The target is a cupin domain protein from Rhodobacterales, with the sequence: MNYAKIYSDPNGVSHFRDVEVSFSPSDFASKTNPVLKSVFLSSDAGFVSVPSGWDSGWHNSPGDGFAILLQGSVEIEVGDGQVRRFSSGEVWRSTDVAGRGHVSRVVSEEDALIYMTIITNPENKT

The starting binder is a nanobody, numbered sequentially along its chain: QVKLQQSGGGLVQPGGSLRLSCAASESIRKFVNLGWYRQAPGNQRELVATIPSFEEPSYADSVKGRFTISRDNAKNTVYLQMNNLEPGDTAVYYCNLKVARNILSGENYWGQGTQVTVSS

Folding the sequences together gives this model.
């Protein structure tokens, strides 16, 4: 499983990077046929419905977080001029909390339905 | 309301060093980004250095190798160590701390600004 990571370089220009999710075994319910996991701590999460044709303008992510696209299609433009289109079942992570940010556009006829998170760095928790 | 109190700065000769401090009224562990910006007269405010929650510190090209951003969580303070200062580093320096309010909203807090002057 891969997701696109949006990040800012030291000059405030955002870019895409592809990240492979690292799974580890869990003994939840079965030790002989383990569930695989990749776990993040979240401080906030929820569903967002975004109207067809919506355009965010240039903005920064409010925090480091995942977006899981459940319905519709979204195009994201980053500071270096790259554009990526996301469809249902795809995931991106936005970390561009400062700098130029990015633009998100709902390009499907249907509204985009997204599950979003803000994740917490466990190294800063205690 | 988070309050940021800056200290440090002043007049220094080229090649000199200064350390800027930014003390927060609350724990700095909750912020998604800690940063320093600067603004010279007649210019826009520009990013100097940042510490995002999940990333290593990063620096503008013009200050790489000379400036170091750091944090002290016990003192709720962010620092900018500035070495080998040049006349082009003359500016008002601002600290910035960003918090995520929710999945759709973030908030930025700014210090009052600190003048750094590097004499030629």
């Amino acid at each position: 499983m891969n997701y696109a990571k949006i990040y800012s370089d030291p000059n405030g220009v955002s870019h895409f990077r592809d990240v492979e999710v690292s799974f580890s075994p869990s003994d939840f319910a079965s030790k002989t046929n383990p569930v695989l996991k990749s776990v993040f701590l979240s401080s906030d999460a929820g569903f967002v419905s975004v109207p067809s044709g919506w355009d965010s303008g240039w903005h920064n992510s409010p925090g480091d977080g995942f977006a899981i696209l459940l319905q519709g299609s979204v195009e994201i433009e980053v500071g270096d001029g790259q554009v990526r289109r996301f469809s249902s079942g795809e995931v991106w992570r936005s970390t561009d909390v400062a700098g130029r940010g990015h633009v998100s556009r709902v390009v499907s006829e249907e509204d985009a339905l997204i599950y979003m998170t803000i994740i917490t760095n466990p190294e800063n928790k205690t | 309301q988070v309050k940021l109190q800056q200290s440090g700065g002043g007049l220094v000769q080229p090649g000199g060093s200064l350390r800027l401090s930014c003390a927060a009224s609350e724990s700095i562990r909750k912020f998604v980004n800690l940063g320093w910006y600067r603004q010279a007269p007649g210019n826009q405010r520009e990013l100097v250095a940042t510490i995002p929650s999940f990333e290593e510190p990063s620096y503008a090209d013009s200050v790489k190798g000379r400036f170091t951003i750091s944090r002290d969580n016990a003192k709720n303070t962010v620092y900018l160590q500035m070495n080998n200062l040049e006349p082009g580093d003359t500016a008002v320096y601002y600290c910035n701390l960003k918090v995520a309010r929710n999945i759709l909203s973030g908030e930025n807090y700014w210090g009052q600004g600190t003048q750094v002057t590097v004499s030629s």

Every structure and every change in binding described here is a computed prediction, not a measurement.

Does Gly106Ala, in the binder's CDR3, strengthen or weaken the complex with the target? It is predicted to do neither. Glycine only grazes Pro62 in a target loop, while alanine's methyl group rests against it. The small addition fits but brings no evident benefit, so the starting design remains the current lead.

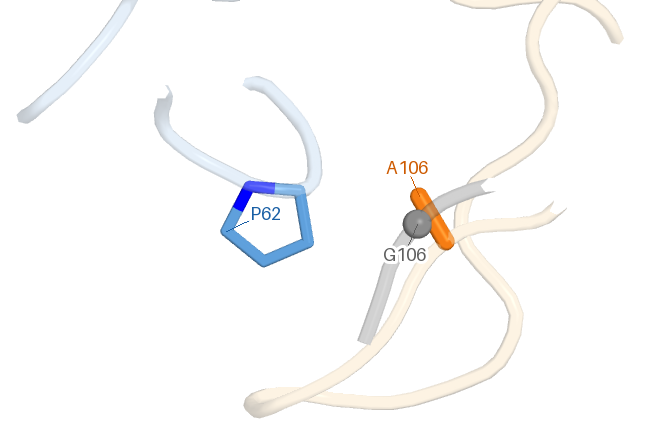
Gly106Ala beside the target's Pro62, with the old side chain in gray, the new one in orange and target residues in blue. Here and below, any dashes link polar atoms that lie close in one sampled model; some don't hold up in repeat predictions, and the text doesn't count them.

Would the binder bind better or worse after Ser53Ile and Ser58Tyr, both in CDR2? Neither; predicted binding is similar. Position 53 gives up a backbone hydrogen bond to the target's Asn121. Where Ser58 met only the target's Pro10, tyrosine also reaches Ser8 and Gly12 and hydrogen-bonds to the backbone of Ala98 and Gly99. Loss and gain may cancel, and neither substitution is kept.

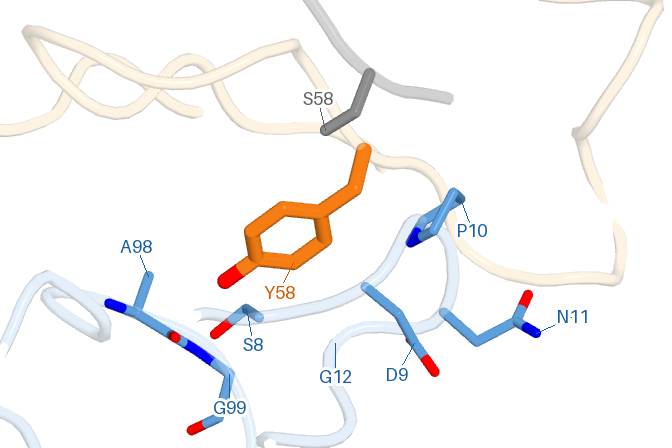
Ser58Tyr with the target's Ser8, Pro10, Gly12, Ala98 and Gly99.

If we swap in the Gly106Trp mutant, does the binder hold onto the target any differently? Yes, its predicted hold is far weaker. With tryptophan replacing the glycine beside the target's Pro62, no reliable bound arrangement emerges. Since alanine is tolerated, the likely problem is too little room for a double ring. Glycine stays.

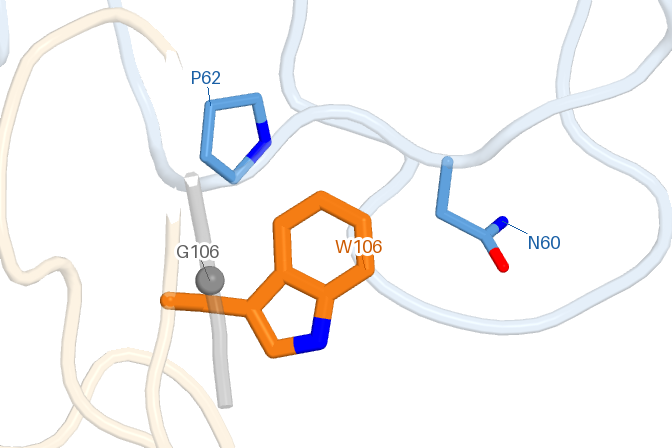
Gly106Trp near the target's Asn60 and Pro62.

What do Lys98Asp and Gly106Leu, both in CDR3, do to complex formation? It is predicted to be strongly disfavoured. The binder's Lys98 lies against the target's Pro62 and Val97 and hydrogen-bonds to the backbone of Ser61 and Val97, but the mutant cannot be placed with any certainty. Aspartate may be a poor match for backbone carbonyls, or leucine may crowd position 106. The pair is dropped, with the cause unresolved.

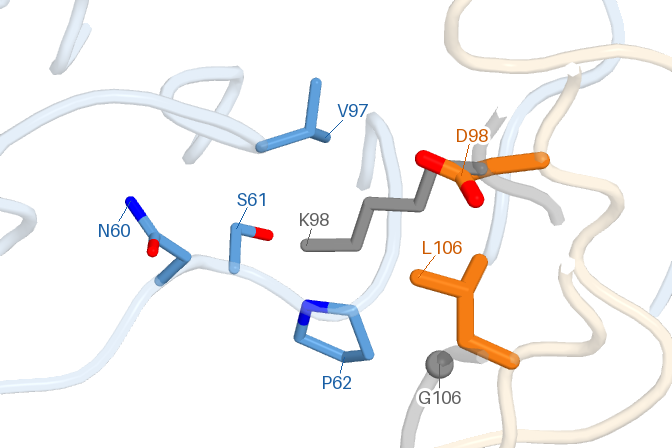
Lys98Asp and Gly106Leu with the target's Asn60, Ser61, Pro62 and Val97.

Is binding worse or better with Asn108His in CDR3? Neither; it is predicted to be unchanged. In this design, neither asparagine nor histidine makes lasting contact with the target, which probably explains the indifference. The current lead stands.

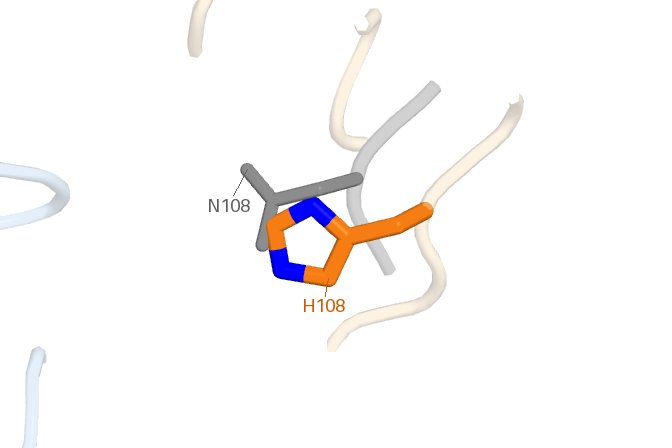
Asn108His, with no target residue close enough to be drawn.

Do Arg29Gln in CDR1 and Glu55Ser in CDR2 strengthen or weaken the complex? They strengthen it, as modelled, and this mutant becomes the current lead. Arg29 leaned on the target's Asn124 and Thr126, and Glu55 formed a salt bridge with the target's Lys5, yet neither replacement keeps a steady contact. Meanwhile the binder's Ser53 releases the target's Asn121, and its Phe54 moves from the target's Ile119 and Asn121 onto Thr95, Val97 and Pro122. Giving up polar contacts may let that ring settle better, although neither substitution can be credited alone.

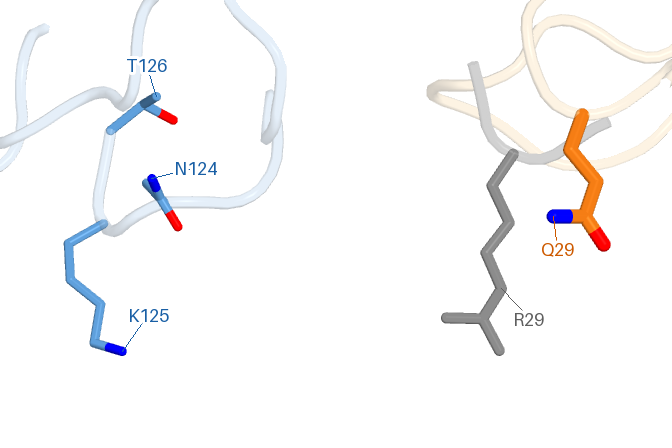
Arg29Gln with the target's Asn124, Lys125 and Thr126.

Would the binder bind better or worse after Ser58Glu in CDR2? Much worse, by prediction. Serine now only brushes the target's Pro10, and glutamate leaves the complex without a dependable structure. Bulk alone seems an unlikely cause, since an earlier mutant accommodated tyrosine here. A negative charge near the target's Asp9 is more plausible. Serine is retained.

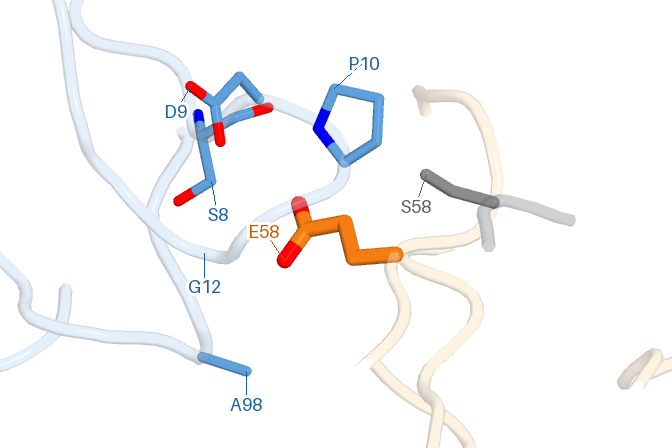
Ser58Glu with the target's Ser8, Asp9, Pro10, Gly12 and Ala98.

With Phe54Tyr in CDR2, does the binder hold on any differently? Yes, it is expected to lose some hold. Phenylalanine nestles against the target's Asp64, Thr95, Val97 and Pro122, whereas tyrosine only skims Asp64 and Pro122. A buried hydroxyl needs both space and a hydrogen-bond partner, and this spot may offer neither. The current lead keeps phenylalanine.

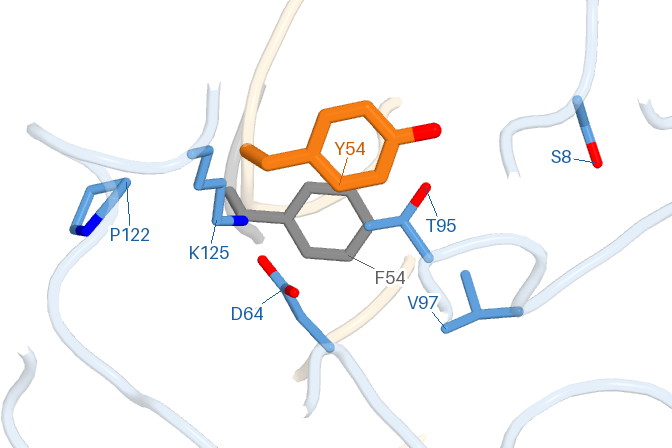
Phe54Tyr with the target's Asp64, Thr95, Val97 and Pro122.

How does Lys98Leu in CDR3 affect complex formation? It is predicted to be strongly favoured, and this mutant is the new current lead. Lysine's hydrogen bonds to the backbone of the target's Ser61 and Val97 disappear, and leucine sits against the target's Asn60 and Val97 instead.

The binder's framework also engages: Tyr37 hydrogen-bonds to the backbone of the target's Gly99, and Leu47 meets the target's Asn11 and Gly12. The binder's Ile103 does lose its backbone hydrogen bond to the target's Asp44. Burying a charge means stripping away its water, and lysine's bonds probably fail to repay that cost, which leucine avoids.

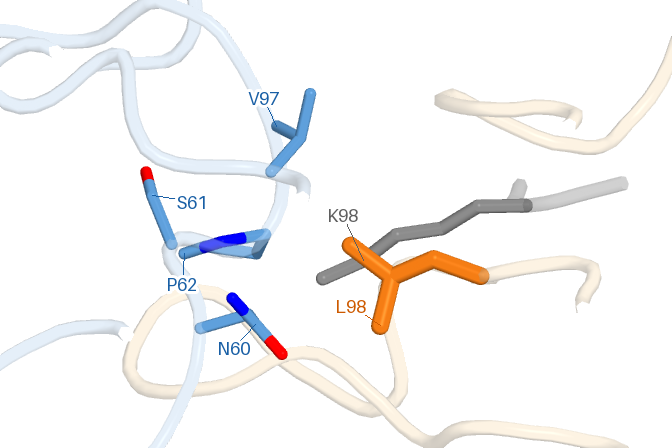
Lys98Leu with the target's Asn60, Ser61, Pro62 and Val97.

Is binding worse or better with Gln29Arg in CDR1 and Asn108His in CDR3? Better, according to the prediction, and both are carried into the current lead. The restored arginine, like the glutamine, has no consistent target contact. The binder's Asn108 has by now come to hydrogen-bond with the target's Asn60, and histidine keeps that bond while adding packing from its ring. Having a partner within reach could explain why histidine might help now when it did not earlier, but arginine's share cannot be separated out.

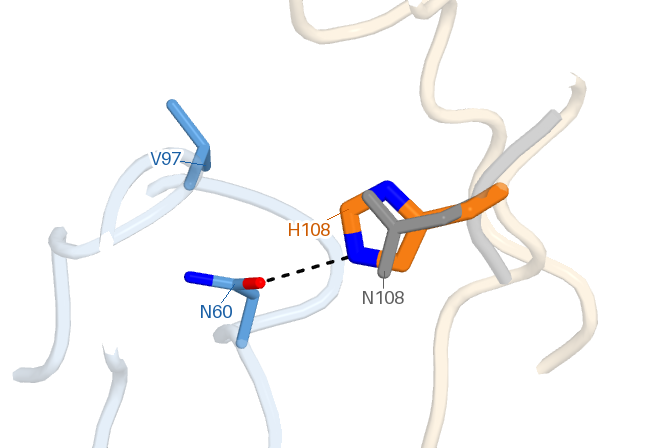
Asn108His with the target's Asn60 and Val97.

Does Leu98Lys, restoring the original CDR3 residue, strengthen or weaken the complex? It greatly weakens the modelled complex. Leucine's packing on the target's Val97 gives way to lysine's former backbone hydrogen bonds and contact with the target's Pro62. The binder's Leu47 and Pro52 also part from the target's Ala98 and Val97, respectively. This reversal supports the inference that a charge is costly here even when it finds hydrogen bonds. Leucine stays.

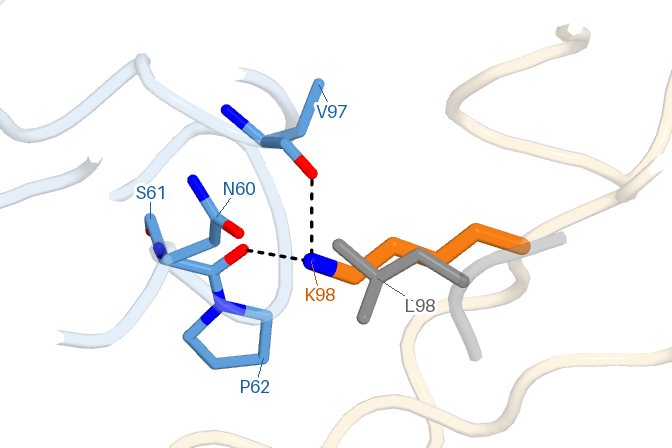
Leu98Lys with the target's Asn60, Ser61, Pro62 and Val97.

Would the binder bind better or worse after Ile103Leu in CDR3? Neither; predicted binding should be similar. Isoleucine lies across the target's strands at Asp44, Ala45, Met116 and Thr117. Leucine trades Thr117 for Gly46, Val48 and Ile118, while the binder's Leu104 and Gly106 gain backbone hydrogen bonds with the target's His59 and Asn60. Either branched, nonpolar side chain seems to cover this surface adequately, and the extra contacts do not displace the current lead.

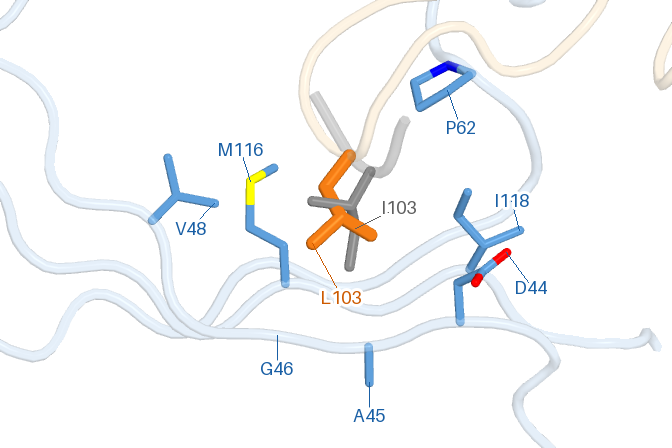
Ile103Leu with the target's Asp44, Ala45, Gly46, Val48, Met116 and Ile118.

If we swap in Phe54Tyr in CDR2 together with Leu98Phe in CDR3, does the binder hold on any differently? Not really; the computed hold is much as before. Tyrosine abandons the contacts that Phe54 makes with the target's Gly63, Asp64, Thr95 and Val97. At position 98, the new ring extends beyond the target's Val97 to Asn60, Ser61 and Pro62. That broader packing may offset tyrosine's loss, or position 54 may matter less in this background. Neither substitution is adopted.

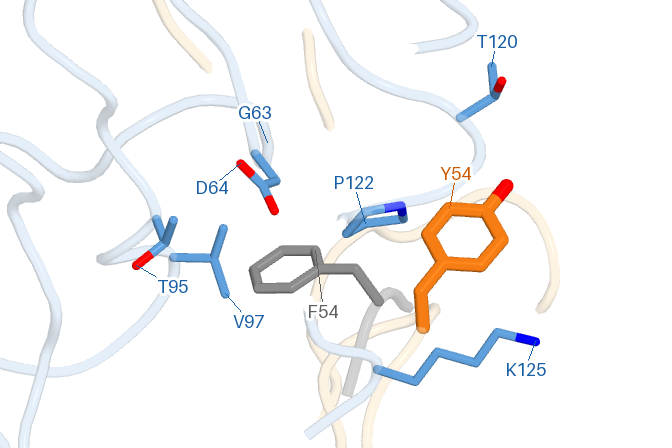
Phe54Tyr with the target's Gly63, Asp64, Thr95, Val97 and Pro122.

What does Ser55Ala in CDR2 do to complex formation? It is predicted to leave it unaffected. Neither small side chain engages the target steadily, so serine's hydroxyl appears dispensable. The current lead is unchanged.

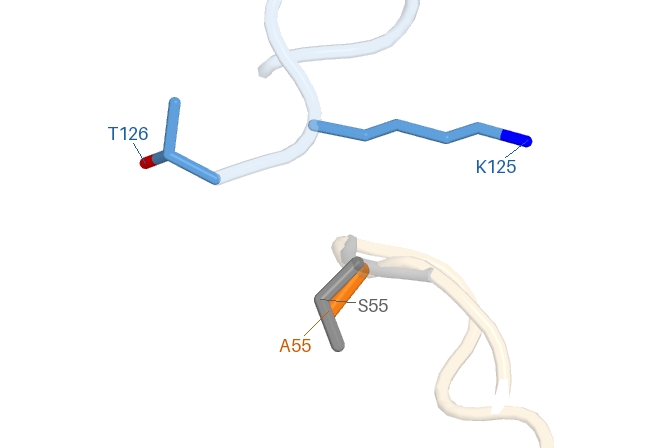
Ser55Ala near the target's Lys125 and Thr126.

Is binding worse or better with Leu98Met in CDR3? Neither, in the prediction. Methionine preserves leucine's contact with the target's Val97 and also reaches Pro62. Together with the phenylalanine mutant, this suggests that being nonpolar matters more here than exact shape. Leucine remains in the current lead.

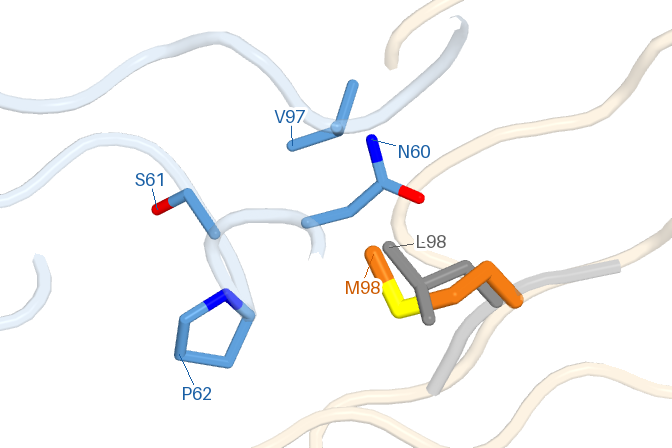
Leu98Met with the target's Asn60, Ser61, Pro62 and Val97.

Do Lys30Arg and Val32Asn, both in CDR1, strengthen or weaken the complex? They are expected to do neither. Position 30 stays clear of the target with either basic residue. The binder's Val32 rests on the target's Pro62 and Gly63, while asparagine keeps the Gly63 contact and hydrogen-bonds to the backbone of Pro62. This looks like an even exchange of packing for a polar bond, and the pair is not kept.

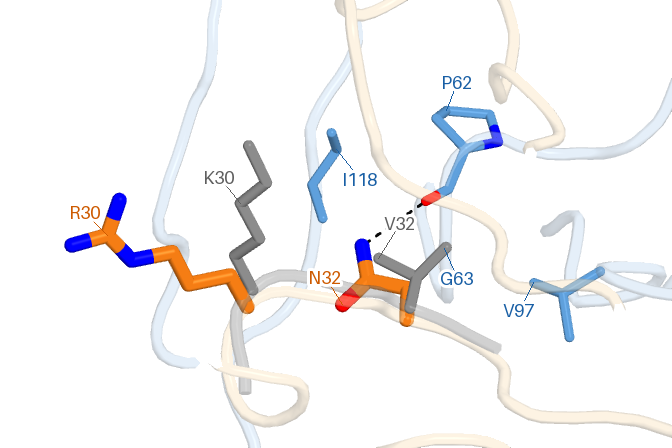
Val32Asn and Lys30Arg with the target's Pro62, Gly63, Val97 and Ile118.

Would the binder bind better or worse after Leu104Tyr in CDR3? Neither; the modelled binding is about the same. Both side chains lie on the target's Val48 and Met116, so the larger ring apparently fits without finding anything more to grip. Leucine is kept.

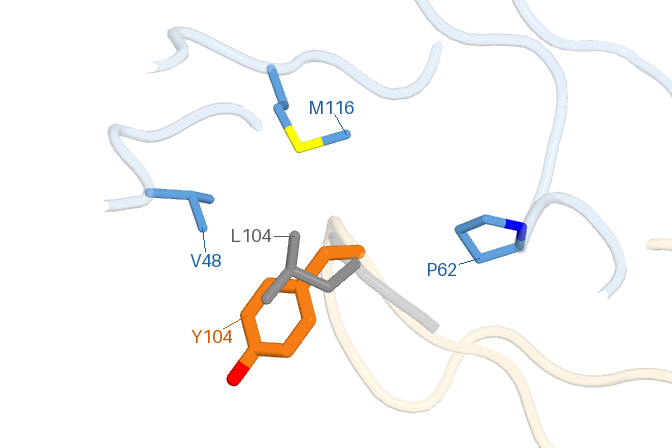
Leu104Tyr with the target's Val48, Pro62 and Met116.

The best design overall is therefore the current lead, which differs from the start by Glu55Ser, Lys98Leu and Asn108His. It is predicted to bind far better than the starting nanobody, with a confidently modelled interface.

Its sequence is: QVKLQQSGGGLVQPGGSLRLSCAASESIRKFVNLGWYRQAPGNQRELVATIPSFSEPSYADSVKGRFTISRDNAKNTVYLQMNNLEPGDTAVYYCNLLVARNILSGEHYWGQGTQVTVSS

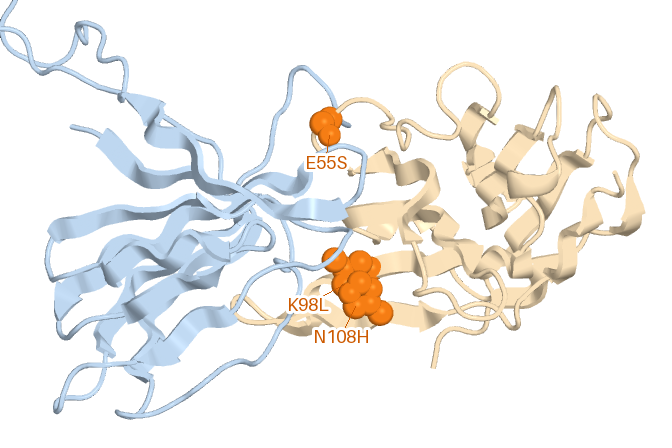
The whole final complex, with the target in pale blue, the binder in pale orange and the side chains that differ from the start as orange spheres.

For this target, the predictions favour nonpolar packing around its Val97 and its loop from Asn60 to Gly63. Binder position 98 matters most clearly: leucine or methionine suits it, and phenylalanine may too. The binder's Asn33, Pro52 and Phe54 also gather on the target's Val97, with phenylalanine the safer ring at 54. The binder's Val32 and Ala100 rest on the target's Pro62, and its His108 offers the target's Asn60 both a hydrogen bond and a ring.

On the target's strands around Ala45, Val48 and Met116, the predictions favour hydrophobic cover, with isoleucine or leucine at binder position 103 and leucine or tyrosine at 104. The framework completes the interface, with Tyr37 bonding to the target's Gly99, Asp61 bonding to the target's Asn11, and Leu47 packing on the target's Asn11, Gly12 and Ala98.

The predictions favour keeping binder position 106 as small as glycine or alanine, and they accept serine or alanine at 55, where the original salt bridge is not needed. The choices to avoid are lysine, and probably any charge, at 98, glutamate at 58, tryptophan at 106 and tyrosine on its own at 54.